# Reshaping a nanobody against a Pam3 plug gp18 domain-containing protein

The surface covered by this nanobody was a stretch of β-strand and nearby loops near the target's N-terminus, mixing aromatic, aliphatic and acidic side chains. The target was a cyanophage baseplate Pam3 plug gp18 domain-containing protein from Secundilactobacillus, possibly just one domain of it. All structures and changes in binding described here were predicted by computer, and none was measured in an experiment.

Target sequence: MAQYDTIPCDPNQLPYEYTIIFDGKAYTLGFQYNEFSDQITVSISDDDGLIAREPLVLKQPIFQAVHYKDRLPLIELMPIDESGNEIEVNIDNLNLTVEIADTSTDLTDVGDDDG

Starting nanobody: QVQLQESGGGLVQAGGSLTLSCAVSGLTSNVNVMGWFRQAPGKEREFVAAIILVDGKTYYTDSVKGRFTISRDNAKNTVFLQMNSLKPEDTAVYYCAAGKYLTRRGDQYNFPPDYWGQGTQVTVSS

The predicted pose of the binder on its target:
């Protein structure tokens, strides 16, 4: 139902990174492929270095750990499969049936904040 | 709609300097990177330099590092490429470009442009 913007991860270029802007600040997203585990991992860095690194897992938001809150942007990114047929994120389906969605509107759409 | 228009190209002797300008209009919030590419006759278009609009950080291909400087006028949507110590191999059509993401593989920088200018010819004579 909700349409999300997506961020790219081209599995044919792994490993690589790119600079992305969240909330007016530049971050670096890095993507790597682990051939032994068949997992694609994503990292986020700022000028002070690596903040976090996590695997891409379907329907699992990334970079939500509370310990990094002061350094992480206020964002929610999540691998989704609009086909409904995929069971995992892998090099064959990323940027095809599986996309990394920017679901950040779900973070800011909080109706019960007493503040 | 994003529009990019280059100016400042021309003929210059080796060792000389030239400044390219890119006038930018219609920028959207999805444009985060601006830069320059070049295409020599018979070659593919290649990355030259980029600037991140939010923080002004700059990135260069190895062959121009130390000789070329990309900059932006903070008050205006204009991006510049200052080219010093020009060499005949710098001869190319130079394109202004804009996009979302600056990419890096190993030590090599690039970005996938969403928008291109028309190009301006730079010719460096020996």
């Amino acid at each position: 139902m909700a349409q999300y913007d997506t961020i790219p991860c081209d599995p044919n270029q792994l490993p690589y990174e790119y600079t992305i802007i969240f909330d007016g600040k530049a971050y670096t997203l890095g993507f790597q492929y682990n051939e032994f585990s068949d997992q694609i991992t994503v990292s986020i860095s700022d000028d002070d270095g690596l903040i976090a690194r996590e695997p891409l897992v379907l329907k699992q938001p990334i970079f939500q750990a509370v310990h990094y809150k002061d350094r992480l942007p206020l964002i929610e990114l999540m691998p989704i499969d609009e086909s409904g047929n995929e069971i995992e994120v892998n090099i064959d389906n990323l940027n095809l049936t599986v996309e990394i969605a920017d679901t950040s509107t779900d973070l800011t759409d909080v109706g019960d904040d007493d503040g | 709609q994003v529009q990019l228009q280059e100016s400042g190209g021309g003929l210059v002797q080796a060792g000389g300097s030239l400044t390219l300008s890119c006038a930018v209009s219609g920028l959207t919030s999805n444009v985060n990177v601006m830069g320059w590419f070049r295409q020599a006759p018979g070659k593919e278009r290649e990355f030259v330099a980029a600037i991140i609009l939010v923080d002004g950080k700059t990135y260069y291909t190895d062959s121009v590092k130390g000789r070329f400087t990309i900059s932006r006028d903070n008050a205006k949507n204009t991006v510049f490429l200052q080219m010093n110590s020009l060499k005949p191999e710098d001869t190319a059509v130079y394109y202004c470009a804009a996009g979302k993401y600056l990419t890096r593989r190993g030590d090599q920088y690039n970005f996938p442009p969403d928008y291109w200018g028309q190009g301006t010819q730079v010719t460096v004579s020996s």

Residues are numbered sequentially along each chain, without an antibody numbering scheme. In the starting model, the nanobody's CDR3 ran alongside target residues Glu17 to Thr19, while CDR1 and CDR2 met the surface around Ile21. Each design made one change to the parent, meaning the best design up to that point.

## 1. V33A

V33A, in CDR1, was strongly disfavored by the calculation. Binder Val33 had no steady contact with the target, yet with alanine the complex could not be modelled with confidence. Valine may have supported the binding loops from within, although the contacts offered no explanation.

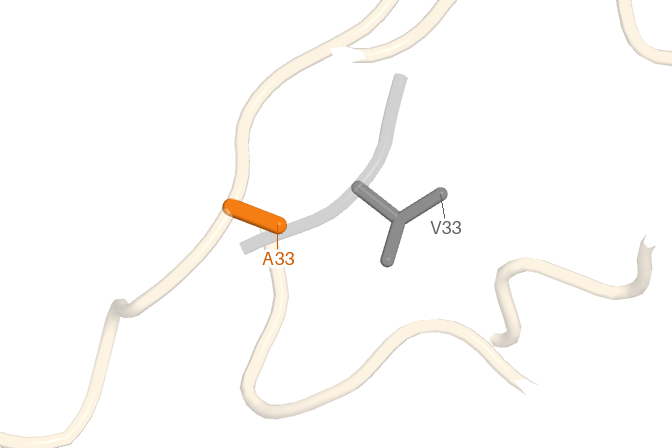
V33A, with no target residue near enough to draw; close-ups show the old side chain in gray, the new in orange and target residues in blue. Dashes in these pictures mark polar contacts in a single prediction; only those that persist from model to model count as bonds in the text.

## 2. P112E

With P112E in CDR3, the design came out ahead in the prediction and became the parent. Neither proline nor glutamate made lasting contact with the target. Replacing proline frees the backbone, so the gain may have come indirectly through the shape of the loop.

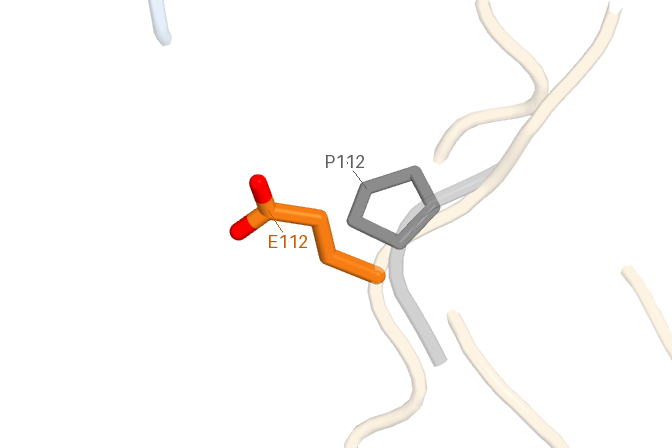
P112E, with no target residue close enough to be drawn.

## 3. R104L

The CDR3 change R104L scored far below the parent. Binder Arg104 had packed against target Glu17, formed a salt bridge with it and shared a backbone hydrogen bond with it. Leucine gave no reliable binding pose, suggesting that the charge pairing helped to position the loop.

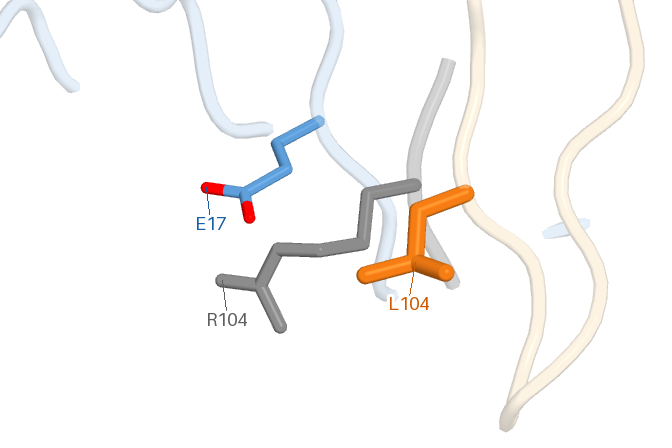
R104L beside target Glu17.

## 4. I52F

I52F, in CDR2, was expected to make a much weaker binder. Binder Ile52 had rested against target Thr19, whereas the phenylalanine design found no convincing placement on the target. The larger, rigid ring probably did not fit the space that isoleucine filled.

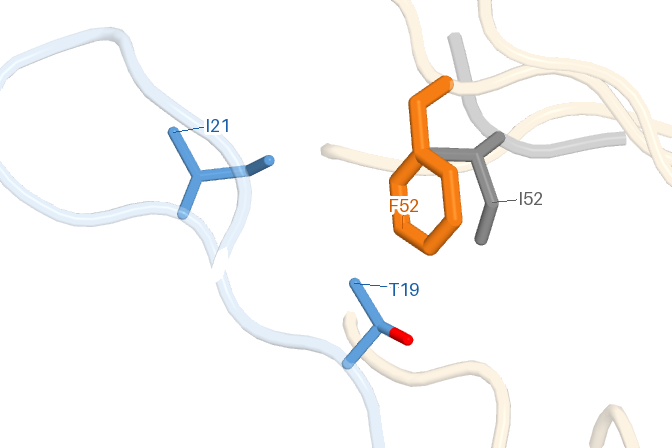
I52F with target Thr19 and Ile21.

## 5. P113D

The calculation favored P113D, which was carried forward alongside P112E. This CDR3 position had no steady target contact before or after, and elsewhere binder Val54 stopped packing on target Ile21. The contacts did not account for the gain, though removing the neighboring proline may again have let the loop settle differently.

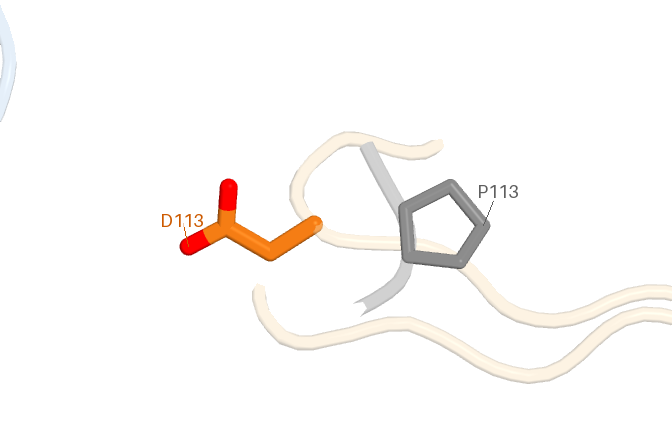
P113D, with no target residue within drawing range.

## 6. L102I

L102I, in CDR3, came out far behind in the prediction. Both binder residues formed the same backbone hydrogen bond with target Thr19, so the contacts left the drop unexplained. Isoleucine branches closer to the backbone than leucine does, which may have crowded the loop.

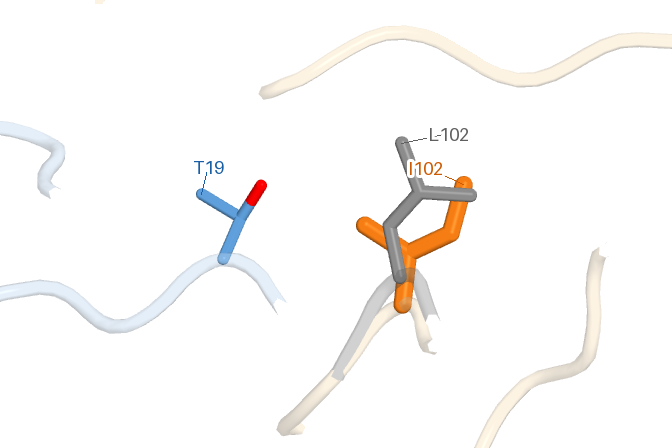
L102I next to target Thr19.

## 7. T103V

The design carrying T103V scored about level with the parent and was not kept. Binder Thr103, in CDR3, had packed on target Tyr18, and valine touched Tyr16 as well. Exchanging a hydroxyl for a methyl group at nearly constant size apparently offered too little to matter.

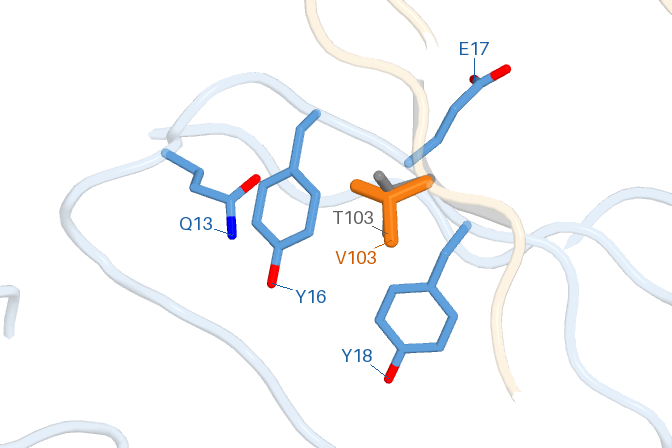
T103V among target Gln13, Tyr16, Glu17 and Tyr18.

## 8. R104E

Reversing a charge with R104E was heavily disfavored by the calculation. The binder's salt bridge to target Glu17 was no longer possible, and no trustworthy pose emerged. A glutamate facing another glutamate would plausibly turn attraction into repulsion.

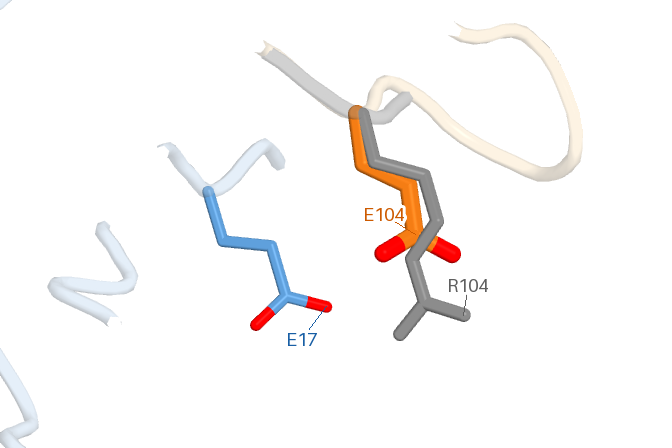
R104E beside target Glu17.

## 9. R104L

R104L, tried again on a parent that now included P113D, scored below that parent, though less severely than before. Leucine kept the backbone hydrogen bond and packing with target Glu17, and binder Arg105 gained a hydrogen bond to target Gln13. The salt bridge was missing, however, which pointed to arginine's charge as the feature leucine could not replace.

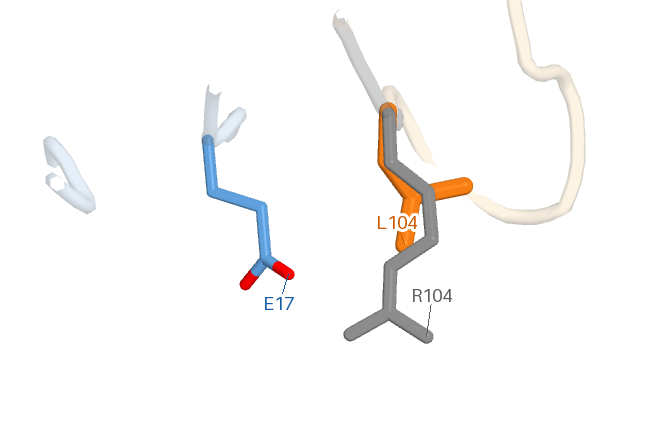
R104L and target Glu17.

## 10. T103F

T103F was expected to give a stronger binder, and this design became the new parent. Where binder Thr103 had packed only on target Tyr18, phenylalanine lay against Pro8, Tyr16 and Tyr18. Aromatic rings pack well on proline and tyrosine. Since valine had reached Tyr16 without benefit, the ring's greater surface and its reach to Pro8 were the likely advantage.

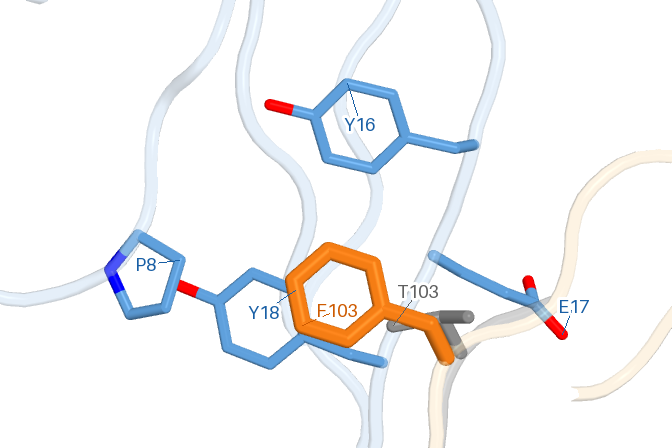
T103F with target Pro8, Tyr16, Glu17 and Tyr18.

## 11. L102F

L102F came out roughly even in the prediction, leaving the parent unchanged. The backbone hydrogen bond to target Thr19 persisted. Binder Arg104 gained hydrogen bonds to target Thr19 and Thr28, while binder Tyr101 lost its packing on target Ile20, and these shifts may have offset each other. Position 102 evidently had room for a larger hydrophobic side chain.

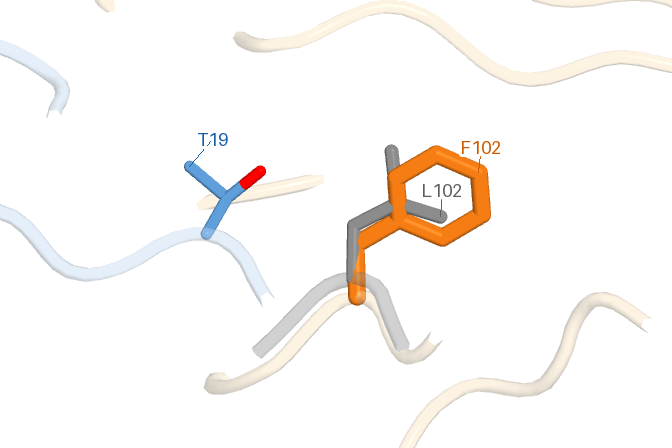
L102F next to target Thr19.

## 12. F103Y

Adding a hydroxyl through F103Y left the design scoring far below the parent. The binder's new tyrosine still packed on target Tyr16 and Tyr18 but no longer on Pro8. The polar tip may have been hard to accommodate, displacing the ring from the patch that phenylalanine covered.

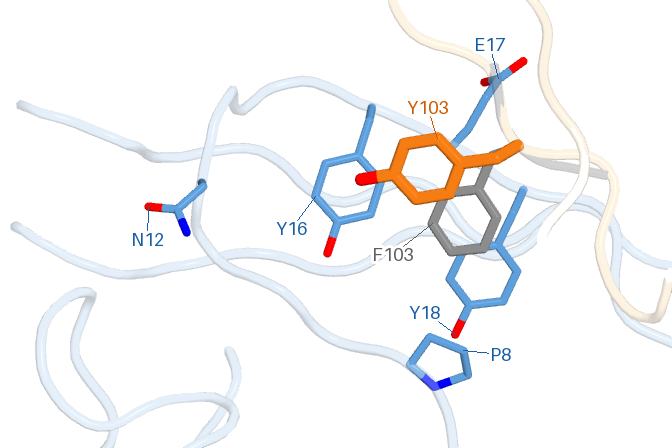
F103Y with target Pro8, Asn12, Tyr16, Glu17 and Tyr18.

## 13. D55I

The calculation strongly disfavored D55I in CDR2. Binder Asp55 had sat near the like charge of target Asp47; isoleucine removed that pairing and packed on target Ala26. Meanwhile, binder Arg105 lost its packing on target Tyr16. Aspartate often stabilizes tight turns, so its value to the loop may have outweighed any repulsion.

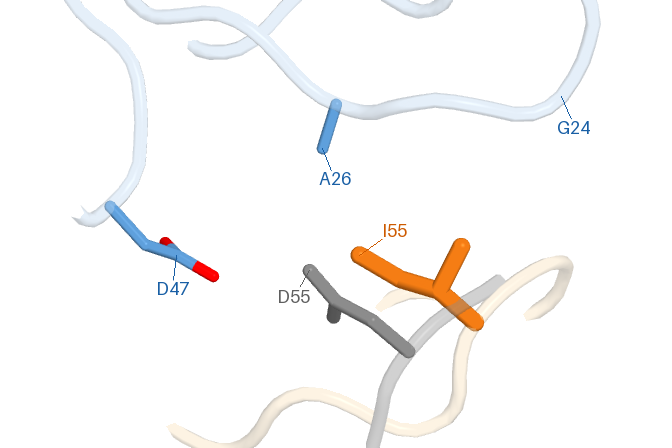
D55I near target Gly24, Ala26 and Asp47.

## 14. Y101N

With Y101N in CDR3, the nanobody was expected to be a far weaker binder. Binder Tyr101 had spanned target Pro8, Tyr18 and Ile20. Asparagine hydrogen-bonded to Tyr18 and packed on Tyr18 and Thr19, but reached neither Pro8 nor Ile20, and binder Phe103 also lost touch with Pro8. A small polar group seemed a poor substitute for a ring on this hydrophobic patch.

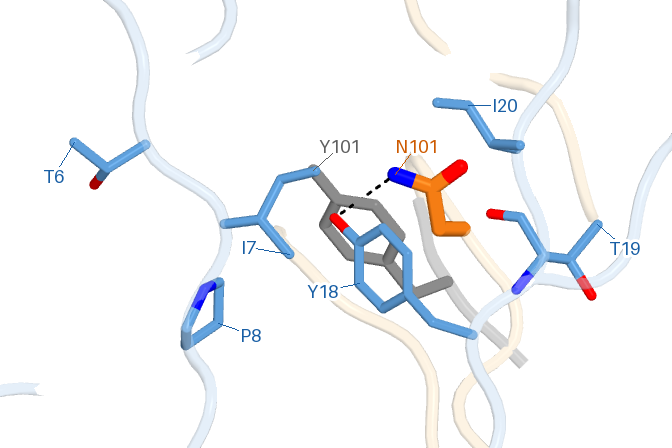
Y101N with target Pro8, Tyr18, Thr19 and Ile20 among the residues drawn.

## 15. Y101R

Y101R fell well behind the parent in the prediction, by a large margin. Arginine kept the packing on target Pro8 and Tyr18, and binder Leu102 gained a further hydrogen bond involving the backbone with target Thr19. Yet the contact with Ile20 disappeared, as did that between binder Phe103 and Pro8. Taken with asparagine, this suggested that tyrosine's flat ring both covered the patch and helped to seat Phe103.

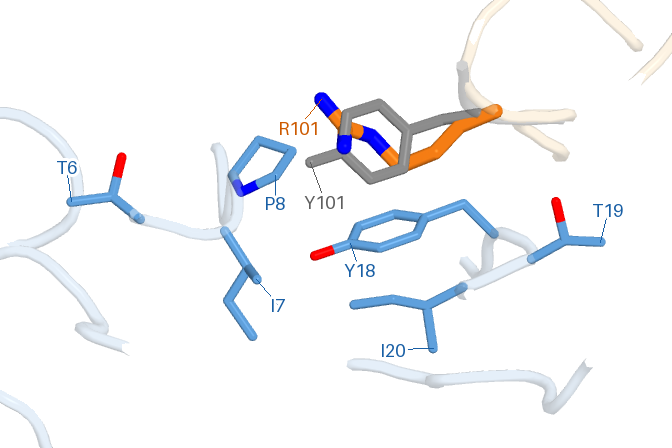
Y101R with target Pro8, Tyr18, Thr19 and Ile20 among the residues drawn.

## 16. R105G

The CDR3 change R105G scored below the parent. Binder Arg105 had hydrogen-bonded to the backbone of target Gln13 and Leu14 while packing on Gln13 and Tyr16. Glycine, with no side chain, retained none of this, and its flexibility may also have loosened the loop.

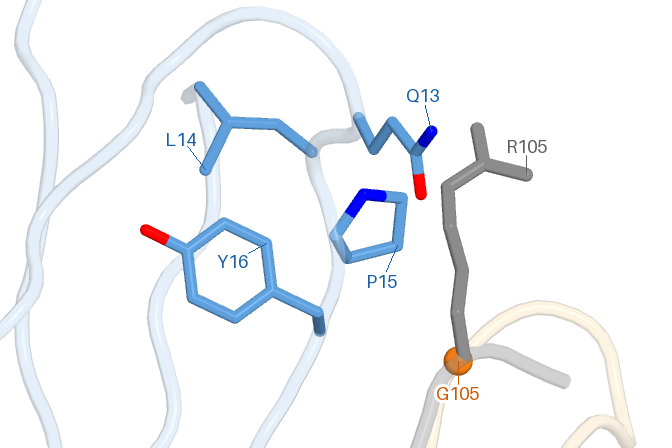
R105G with target Gln13, Leu14, Pro15 and Tyr16.

## 17. L102Q

L102Q was sharply disfavored by the calculation. The backbone hydrogen bond to target Thr19 survived, binder Arg104 gained hydrogen bonds to Thr19 and Thr28, and binder Val54 packed on target Ile21 again. However, binder Phe103 came away from target Pro8. With phenylalanine tolerated and isoleucine not, position 102 appeared to need both hydrophobicity and a suitable shape.

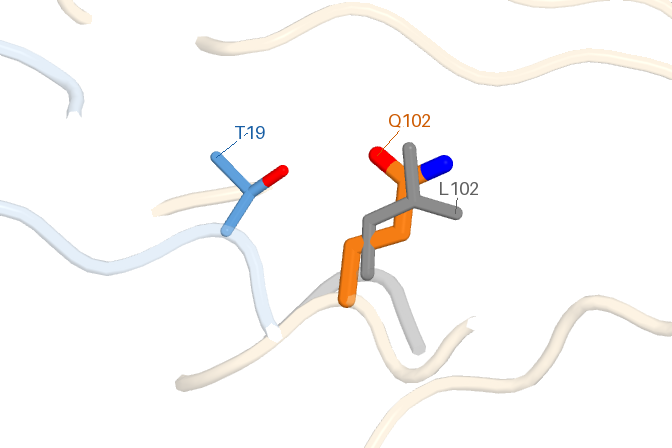
L102Q next to target Thr19.

## What this target wants from a binder

The best design combined P112E, P113D and T103F. It scored far above the starting nanobody, and its interface was predicted with confidence.

Final nanobody: QVQLQESGGGLVQAGGSLTLSCAVSGLTSNVNVMGWFRQAPGKEREFVAAIILVDGKTYYTDSVKGRFTISRDNAKNTVFLQMNSLKPEDTAVYYCAAGKYLFRRGDQYNFEDDYWGQGTQVTVSS

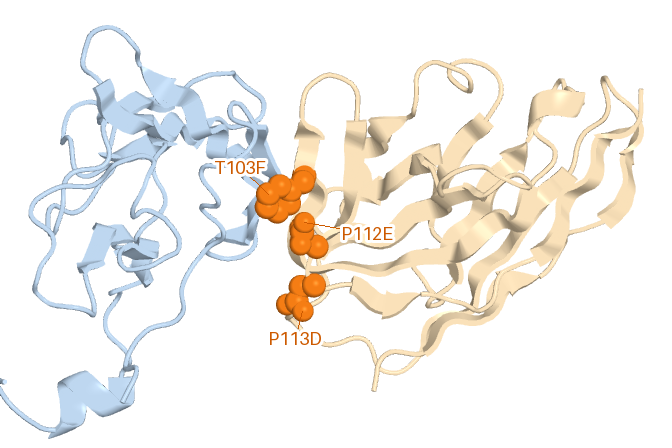
The whole final complex, with the target in pale blue, the binder in pale orange and side chains that differ from the start as orange spheres.

The predictions favored an interface carried by binder residues 101 to 105. Tyr101 and Phe103 supplied rings for the target's patch of Pro8, Tyr16, Tyr18 and Ile20. Position 102 paired with the backbone of target Thr19 and suited leucine or phenylalanine. Arg104 provided a positive partner for target Glu17, and Arg105 reached the backbone of target Gln13 and Leu14.

Around that core, the calculation preferred keeping binder Val33, Ile52 and Asp55, and it favored acidic residues over proline at 112 and 113, for reasons the contacts did not reveal. Binder Asn32 on target Ile21 and the salt bridge from binder Lys57 to target Asp47 persisted but were never varied.

The predictions argued against losing the ring at 101, β-branching or polarity at 102, a hydroxyl on the ring at 103, removing either arginine, and extra bulk at 52. New hydrogen bonds did not rescue designs that gave up packing around target Pro8.